# Side-chain edits in a nanobody designed against the molybdopterin synthase sulfur carrier subunit

The target is the molybdopterin synthase sulfur carrier subunit from Pseudomonadota.

Target sequence: MIKVLFFARLKEQLGESSISVELVDGSDTNTLKEKLLARGEQWLALNDEAILMAVNQNHLSQVVTLNNGDEVAFFPPVTGG

Starting nanobody (numbered sequentially, like the target): QVQLQESGGGLVQAGGSLRLSCAASGRTDSTYVTGWFRQAPGKEREFVATVLADATYTVYADFVKGRFTLSRDNAKNMVYLQMNSLKPEDTAVYYCGAPNADAVTVKAGDIAYWGQGTQVTVSS

A model of the two together, with the target as the first chain:
Amino acid sequence: MIKVLFFARLKEQLGESSISVELVDGSDTNTLKEKLLARGEQWLALNDEAILMAVNQNHLSQVVTLNNGDEVAFFPPVTGG
Amino acid sequence: QVQLQESGGGLVQAGGSLRLSCAASGRTDSTYVTGWFRQAPGKEREFVATVLADATYTVYADFVKGRFTLSRDNAKNMVYLQMNSLKPEDTAVYYCGAPNADAVTVKAGDIAYWGQGTQVTVSS
Repeated sequence: MIKVLFFARLKEQLGESSISVELVDGSDTNTLKEKLLARGEQWLALNDEAILMAVNQNHLSQVVTLNNGDEVAFFPPVTGG
Repeated sequence: QVQLQESGGGLVQAGGSLRLSCAASGRTDSTYVTGWFRQAPGKEREFVATVLADATYTVYADFVKGRFTLSRDNAKNMVYLQMNSLKPEDTAVYYCGAPNADAVTVKAGDIAYWGQGTQVTVSS
């Protein structure tokens, strides 16, 4: 189980502040993102390269393996417009 | 306008600790968000730590590795960066910065207001 958090404009756009996602062993941040993108059209907002990600409060610039109990946050950059 | 002033830098031995402070003035309402950046000689300013929009979730650069803790005192308009287990590669000028809107950023280019910076030097 991975806890996924959404902040700022992304929270409002998706209508969720947090969700729980089940991933298979060996899954990574790419696998998580792909699963979220498949949820529907509004979730394509996560496909913007300006959207930032943190795993367990660490901002990451590369793909990392996710473990059960990890927390992933997605947040947009400064510009809201 | 927001004015930011950093303090608390200095010379410290590797493994040591420092606490940086950022005082904000001008605009003091709850929409004000401040993060920490640093710049080593010859390098671009890089992200260190920030809070997300509701001030309850902090995000750190990967190199922090649990060594730094960001905190806020909203009543005093202060943001703190507690730096522990310092390494020589942490040597840099540390800046606090605020975006123009109530938003989160990890990019120096999105910061509208900068402090003057405080030097942190970590000796081996």

All structures and outcomes below are model predictions, untested by experiment.

## Thr34 to Met and Ala101 to Ser

Neither binder Thr34 (CDR1) nor Ala101 (CDR3) steadily touches the target. Carrying Met34 and Ser101, the binder is improved in predicted binding over the reference, meaning the best design so far, here the starting nanobody.

Neither new residue makes steady contact. Elsewhere, binder Tyr57 gains target Phe75 and binder Asp62 gains target Leu60, while binder Leu52 and Pro99 leave target Phe75 and Val78, respectively. The benefit seems indirect and cannot be assigned to either edit. Both are kept.

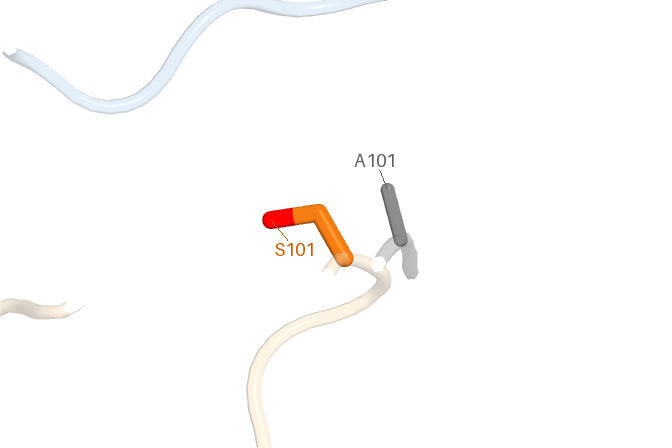
Binder Ala101 to Ser, with the old side chain gray and the new one orange; target residues, otherwise blue, are too distant to appear. Dashes in these pictures mark polar contacts in a single prediction; only those that persist from model to model count as bonds in the text.

## Val104 to Met and Val106 to Gln

In CDR3, binder Val104 rests against target Phe75, and Val106 against target Leu52 and His59. With Met104 and Gln106, the binder is expected to bind far less tightly than the reference.

No reliable binding geometry emerges. The longer side chains may not fit where the compact valines sit, although either edit could be responsible.

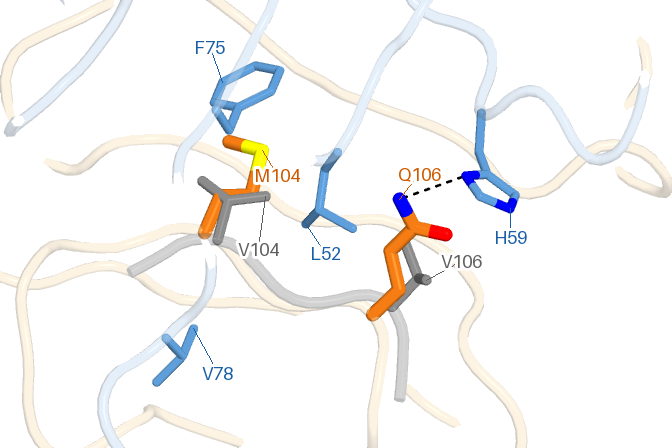
Val104 to Met and Val106 to Gln beside target Leu52, His59, Phe75 and Val78.

## Leu52 to Phe

The binder's own Leu52, in CDR2, contacts target Phe7. Our model suggests that Phe here hinders recognition of the target relative to the reference.

The ring reaches both target Phe7 and Phe75, so lost contact does not explain the decline. Leucine may simply fit this aromatic surface better, and it stays.

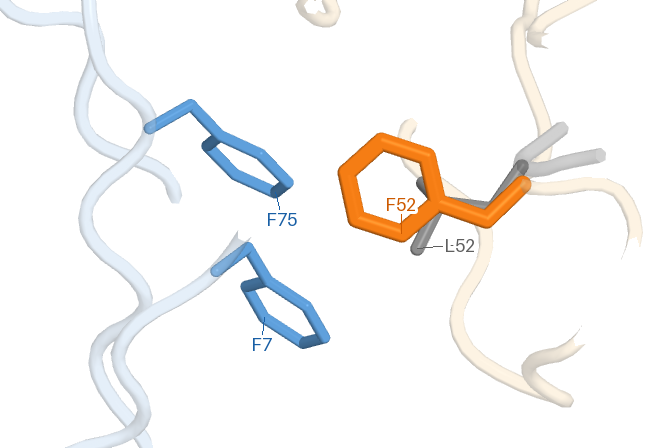
Binder Leu52 to Phe beside target Phe7 and Phe75.

## Ala103 to Ser

Binder Ala103, in CDR3, lies against target Val78. Compared with the reference, predicted binding of the Ser103 variant is stronger.

Ser103 contacts target Pro76 and hydrogen-bonds to its backbone, while binder Ser101 now meets target Val78. The small hydroxyl probably anchors CDR3 to this target loop in a way that a methyl group cannot. The edit is carried forward.

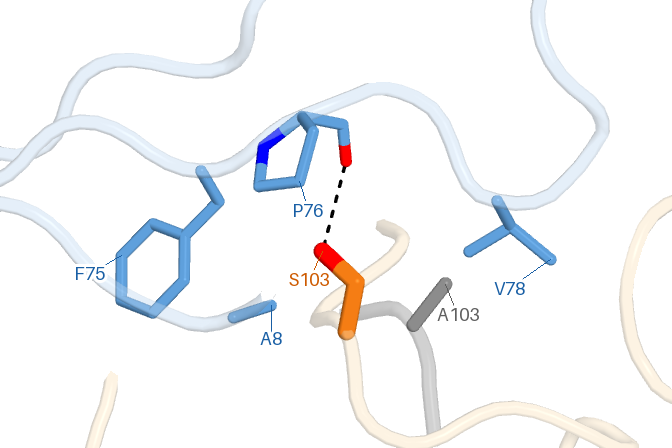
Ala103 to Ser among target Ala8, Phe75, Pro76 and Val78.

## Tyr57 to Val and Val106 to Asp

Binder Tyr57, in CDR2, spans target Leu5, Phe7, Gln57, Ala73 and Phe75 and hydrogen-bonds to target Glu71. Binder Val106 touches target Leu52 and His59. Against the target, the form with Val57 and Asp106 is predicted to perform far worse than the reference.

The binder cannot be placed with confidence. Valine lacks tyrosine's reach and hydroxyl, and aspartate brings charge to a partly nonpolar patch, so both edits are plausible causes.

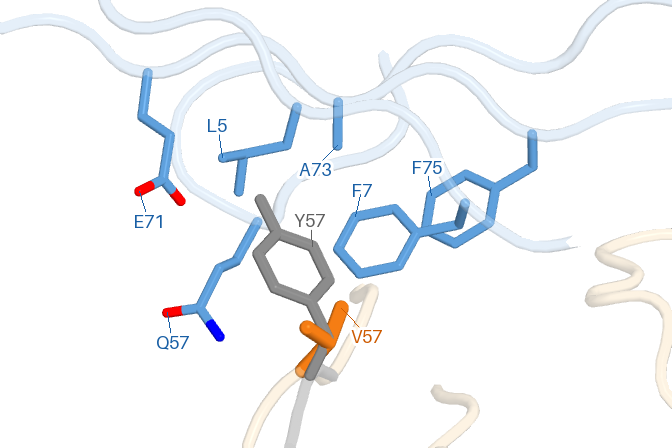
Tyr57 to Val, overlaid on the reference pose, with target Leu5, Phe7, Gln57, Glu71, Ala73 and Phe75.

## Ser101 to Leu and Asp102 to Asn

In CDR3, binder Ser101 contacts target Val78, and Asp102 only grazes target Ala8. Carrying Leu101 and Asn102, the binder is severely impaired in modelled binding relative to the reference.

The complex is too uncertain to show new contacts. Added bulk or lost charge may disturb the loop, but the two effects cannot be separated.

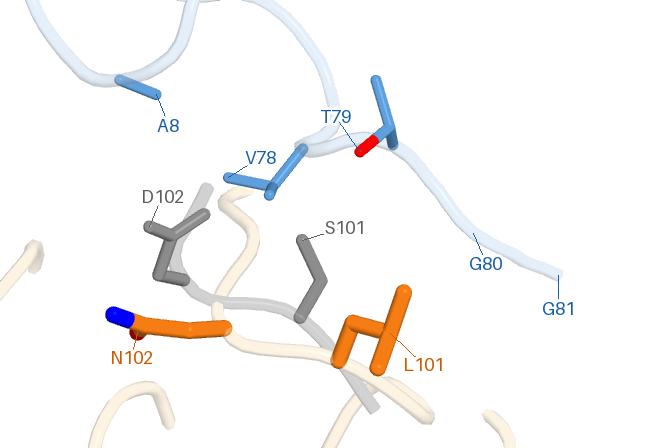
Ser101 to Leu and Asp102 to Asn near target Ala8 and Val78 through Gly81.

## Val104 to Leu and Val106 to Thr

Binder Val104 now touches target Leu52 and Phe75, while Val106 still meets target Leu52 and His59. With Leu104 and Thr106, the binder is expected to bind about as tightly as the reference.

Thr106 retains both partners, probably because it shares valine's branched shape. Leu104 keeps only target Phe75, which binder Val59 no longer reaches. The pair appears tolerated but is not adopted.

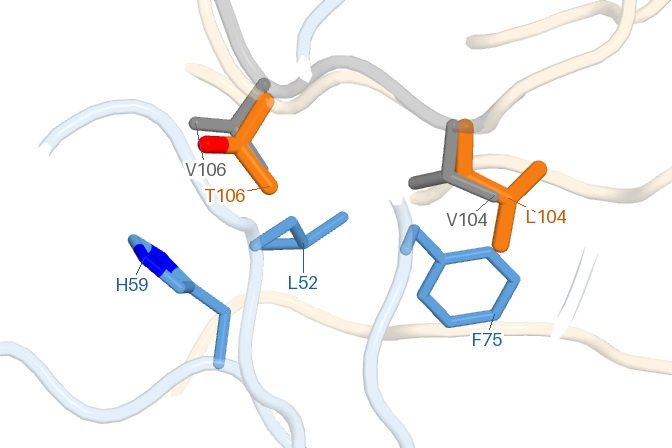
Val104 to Leu and Val106 to Thr beside target Leu52, His59 and Phe75.

## Asn100 to Asp and Ser103 to Thr

In CDR3, binder Asn100 has no lasting target contact, whereas Ser103 touches target Pro76 and bonds to its backbone. Our model suggests that Asp100 and Thr103 together enhance recognition over the reference.

Thr103 preserves these interactions and adds target Val78, while Asp100 makes no steady contact. Threonine's extra methyl group offers a likely explanation, though an indirect contribution from Asp100 remains possible. Both edits enter the reference.

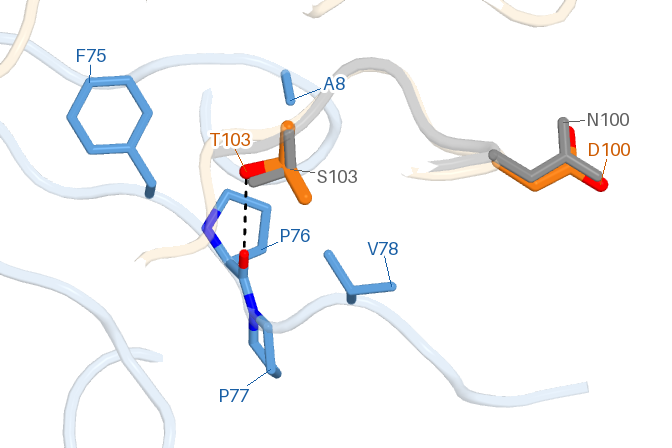
Ser103 to Thr and Asn100 to Asp with target Ala8 and Phe75 through Val78.

## Thr58 to Tyr and Asp110 to Phe

The backbone of binder Thr58 (CDR2) hydrogen-bonds to target Gln57, and binder Asp110 (CDR3) touches target Val78. Versus the reference, computed binding with Tyr58 and Phe110 is much weaker.

Both contacts persist, and target Phe75 gains binder Leu52 and Val106. However, binder Tyr57 leaves target Phe75, Ser101 leaves target Val78, and Thr103 loses its hydrogen bond. One or both new rings may push the loops out of position.

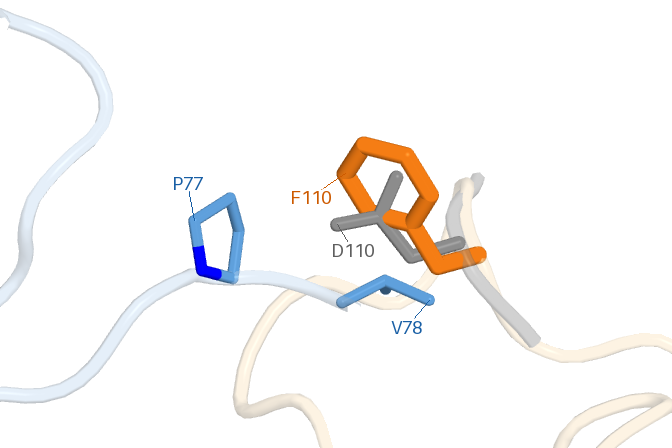
Asp110 to Phe beside target Pro77 and Val78.

## Leu52 to Glu and Thr105 to Gly

Binder Leu52 sits against target Phe7, and Thr105, in CDR3, against target Val78. The form with Glu52 and Gly105 is predicted to perform worse than the reference.

Glu52 contacts target Phe7 and Phe75, while Gly105 scarcely reaches target Val78. The cost could come from a charge beside aromatic rings, from reduced packing in a more flexible loop, or from both.

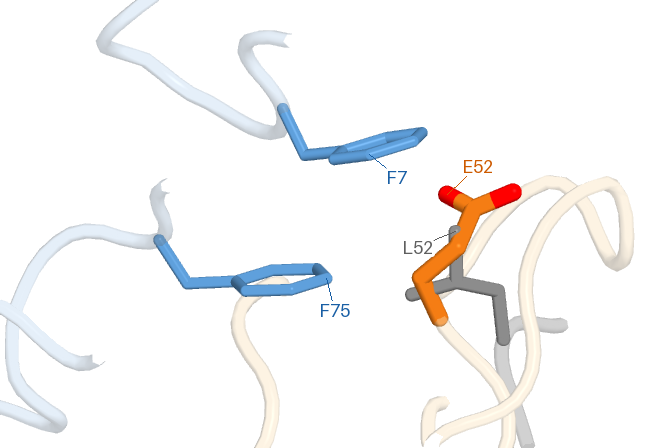
Binder Leu52 to Glu beside target Phe7 and Phe75.

## Ala55 to Asp

Binder Ala55, in CDR2, has no persistent contact with the target. Carrying Asp55, the binder is greatly impaired in predicted binding relative to the reference.

Asp55 also lacks a steady partner, yet binder Tyr57, Ser101 and Thr103 lose their packing against target Phe75, Val78 and Pro76, respectively. Local contacts do not explain this; a change in CDR2 shape or electrostatics might shift the whole binder.

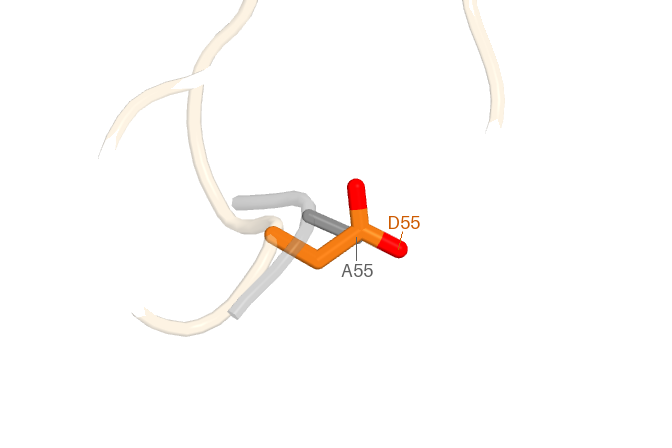
Ala55 to Asp, with no target residue near enough to be drawn.

## Leu52 to Phe and Tyr57 to Ala

Binder Leu52 and Tyr57 share target Phe7, and the tyrosine also engages target Leu5, Gln57, Glu71, Ala73 and Phe75. With Phe52 and Ala57, the binder is expected to bind much less tightly than the reference.

The model finds no dependable arrangement. Phe52 alone does less harm in an earlier reference, which suggests that removing the tyrosine accounts for much of the loss.

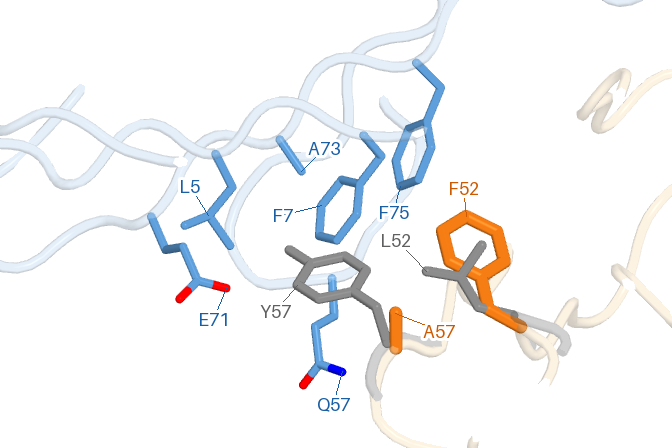
Tyr57 to Ala and Leu52 to Phe, overlaid on the reference pose, near target Leu5, Phe7, Glu71 and Phe75.

## Val59 to Ala and Ser101 to Thr

Binder Val59, in CDR2, nestles among target Ala54, His59 and Phe75, and binder Ser101 touches target Val78. Our model suggests that Ala59 with Thr101 strongly hinders recognition compared with the reference.

The binder's placement becomes uncertain. Alanine may leave a gap in the nonpolar packing, although this variant alone cannot distinguish that from an effect of Thr101.

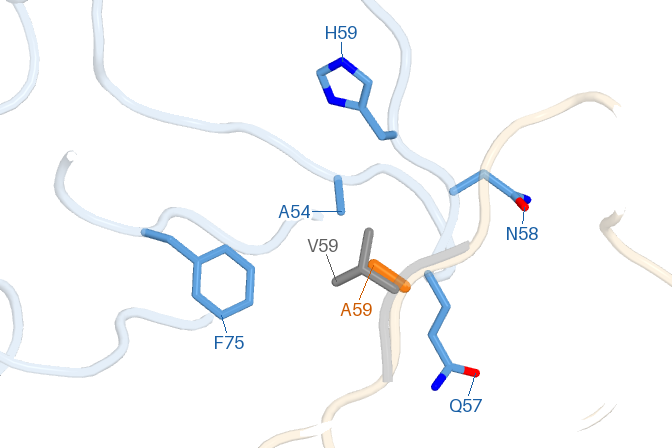
Val59 to Ala, overlaid on the reference pose, with target Ala54, Gln57, Asn58, His59 and Phe75.

## Ser101 to Thr and Val106 to Thr

Binder Ser101 adjoins target Val78, and Val106 adjoins target Leu52 and His59. Compared with the reference, predicted binding with both threonines is weaker.

These contacts survive, but binder Thr58 loses its backbone hydrogen bond to target Gln57, perhaps through a small shift that neither edit can be singled out for. Because Thr101 permits a defined complex here, Ala59 becomes the likelier cause of the preceding, larger loss.

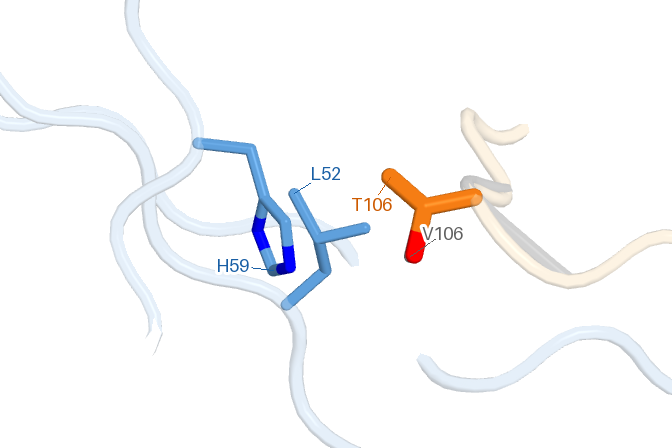
Val106 to Thr beside target Leu52 and His59.

## Val104 to Phe

Binder Val104 bridges target Leu52 and Phe75. Against the target, the Phe104 form is modelled to perform worse than the reference.

Phe104 keeps target Phe75 but loses target Leu52. Leu104 does the same in a variant with no net penalty, so the ring's bulk or rigidity may matter more than the missing contact.

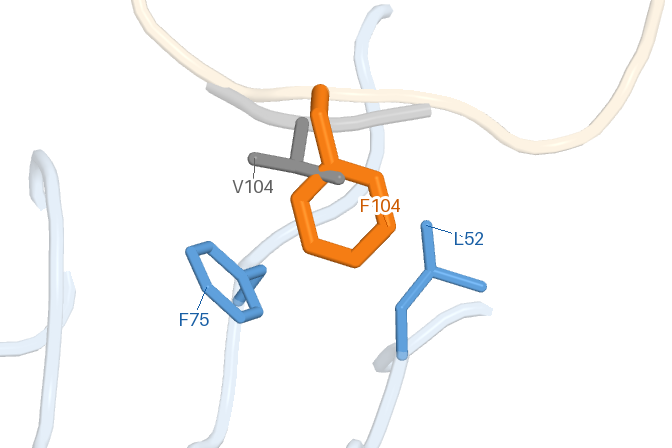
Val104 to Phe beside target Leu52 and Phe75.

## Thr103 to Tyr

Binder Thr103 lies against target Pro76 and Val78 and hydrogen-bonds to the proline's backbone. Carrying Tyr103, the binder is heavily impaired in computed binding relative to the reference.

Tyr103 spreads over target Ala8 and Pro76 through Thr79 and hydrogen-bonds to target Arg9. However, the backbone bond disappears, and binder Ser101 leaves target Val78. Broader contact apparently cannot replace a short, well-placed hydroxyl.

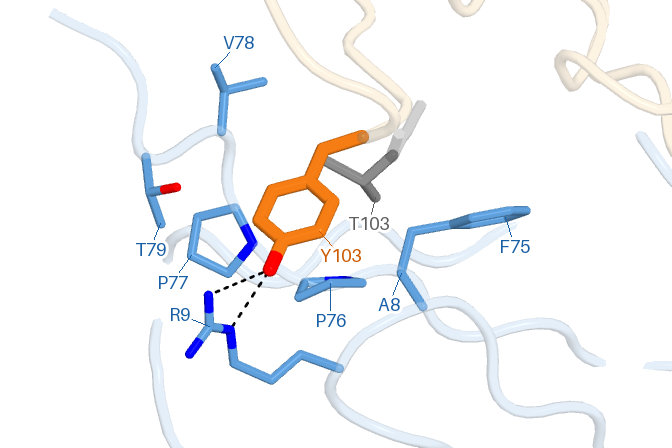
Thr103 to Tyr among target Ala8, Arg9 and Phe75 through Thr79.

## The resulting design and what the predictions favor

The best design combines Thr34 to Met, Asn100 to Asp, Ala101 to Ser and Ala103 to Thr (by way of Ser). It is predicted to bind far better than the starting nanobody.

Final sequence: QVQLQESGGGLVQAGGSLRLSCAASGRTDSTYVMGWFRQAPGKEREFVATVLADATYTVYADFVKGRFTLSRDNAKNMVYLQMNSLKPEDTAVYYCGAPDSDTVTVKAGDIAYWGQGTQVTVSS

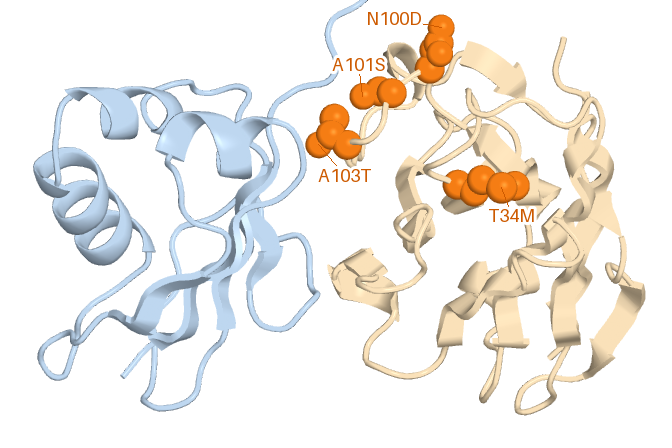
The final complex, with the target pale blue, the binder pale orange and side chains that differ from the start as orange spheres.

Around CDR2, the predictions favor Tyr57, whose ring covers the nonpolar patch near target Phe7 and Phe75 while its hydroxyl reaches target Glu71. Medium-sized aliphatic residues, binder Leu52 and Val59, flank it. The backbones of binder Thr58 and framework Tyr60 bond to target Gln57, the latter also to target His59.

In CDR3, they favor a small hydroxyl-bearing residue at 103 for the backbone of target Pro76, and compact side chains at 104 and 106 against target Leu52. Valines suit those two positions, although Leu104 with Thr106 is tolerated. Binder Ser101, Thr103, Thr105 and Asp110 gather around target Val78.

The predictions disfavor aromatic rings at binder positions 52, 103 and 104, and aspartate at 55. Paired edits also argue, less directly, against shrinking 57, 59 or 105, enlarging 58, 101 or 110, and placing charge at 52 or 106. Overall, they favor close fit and preserved backbone hydrogen bonds over additional contact from larger side chains.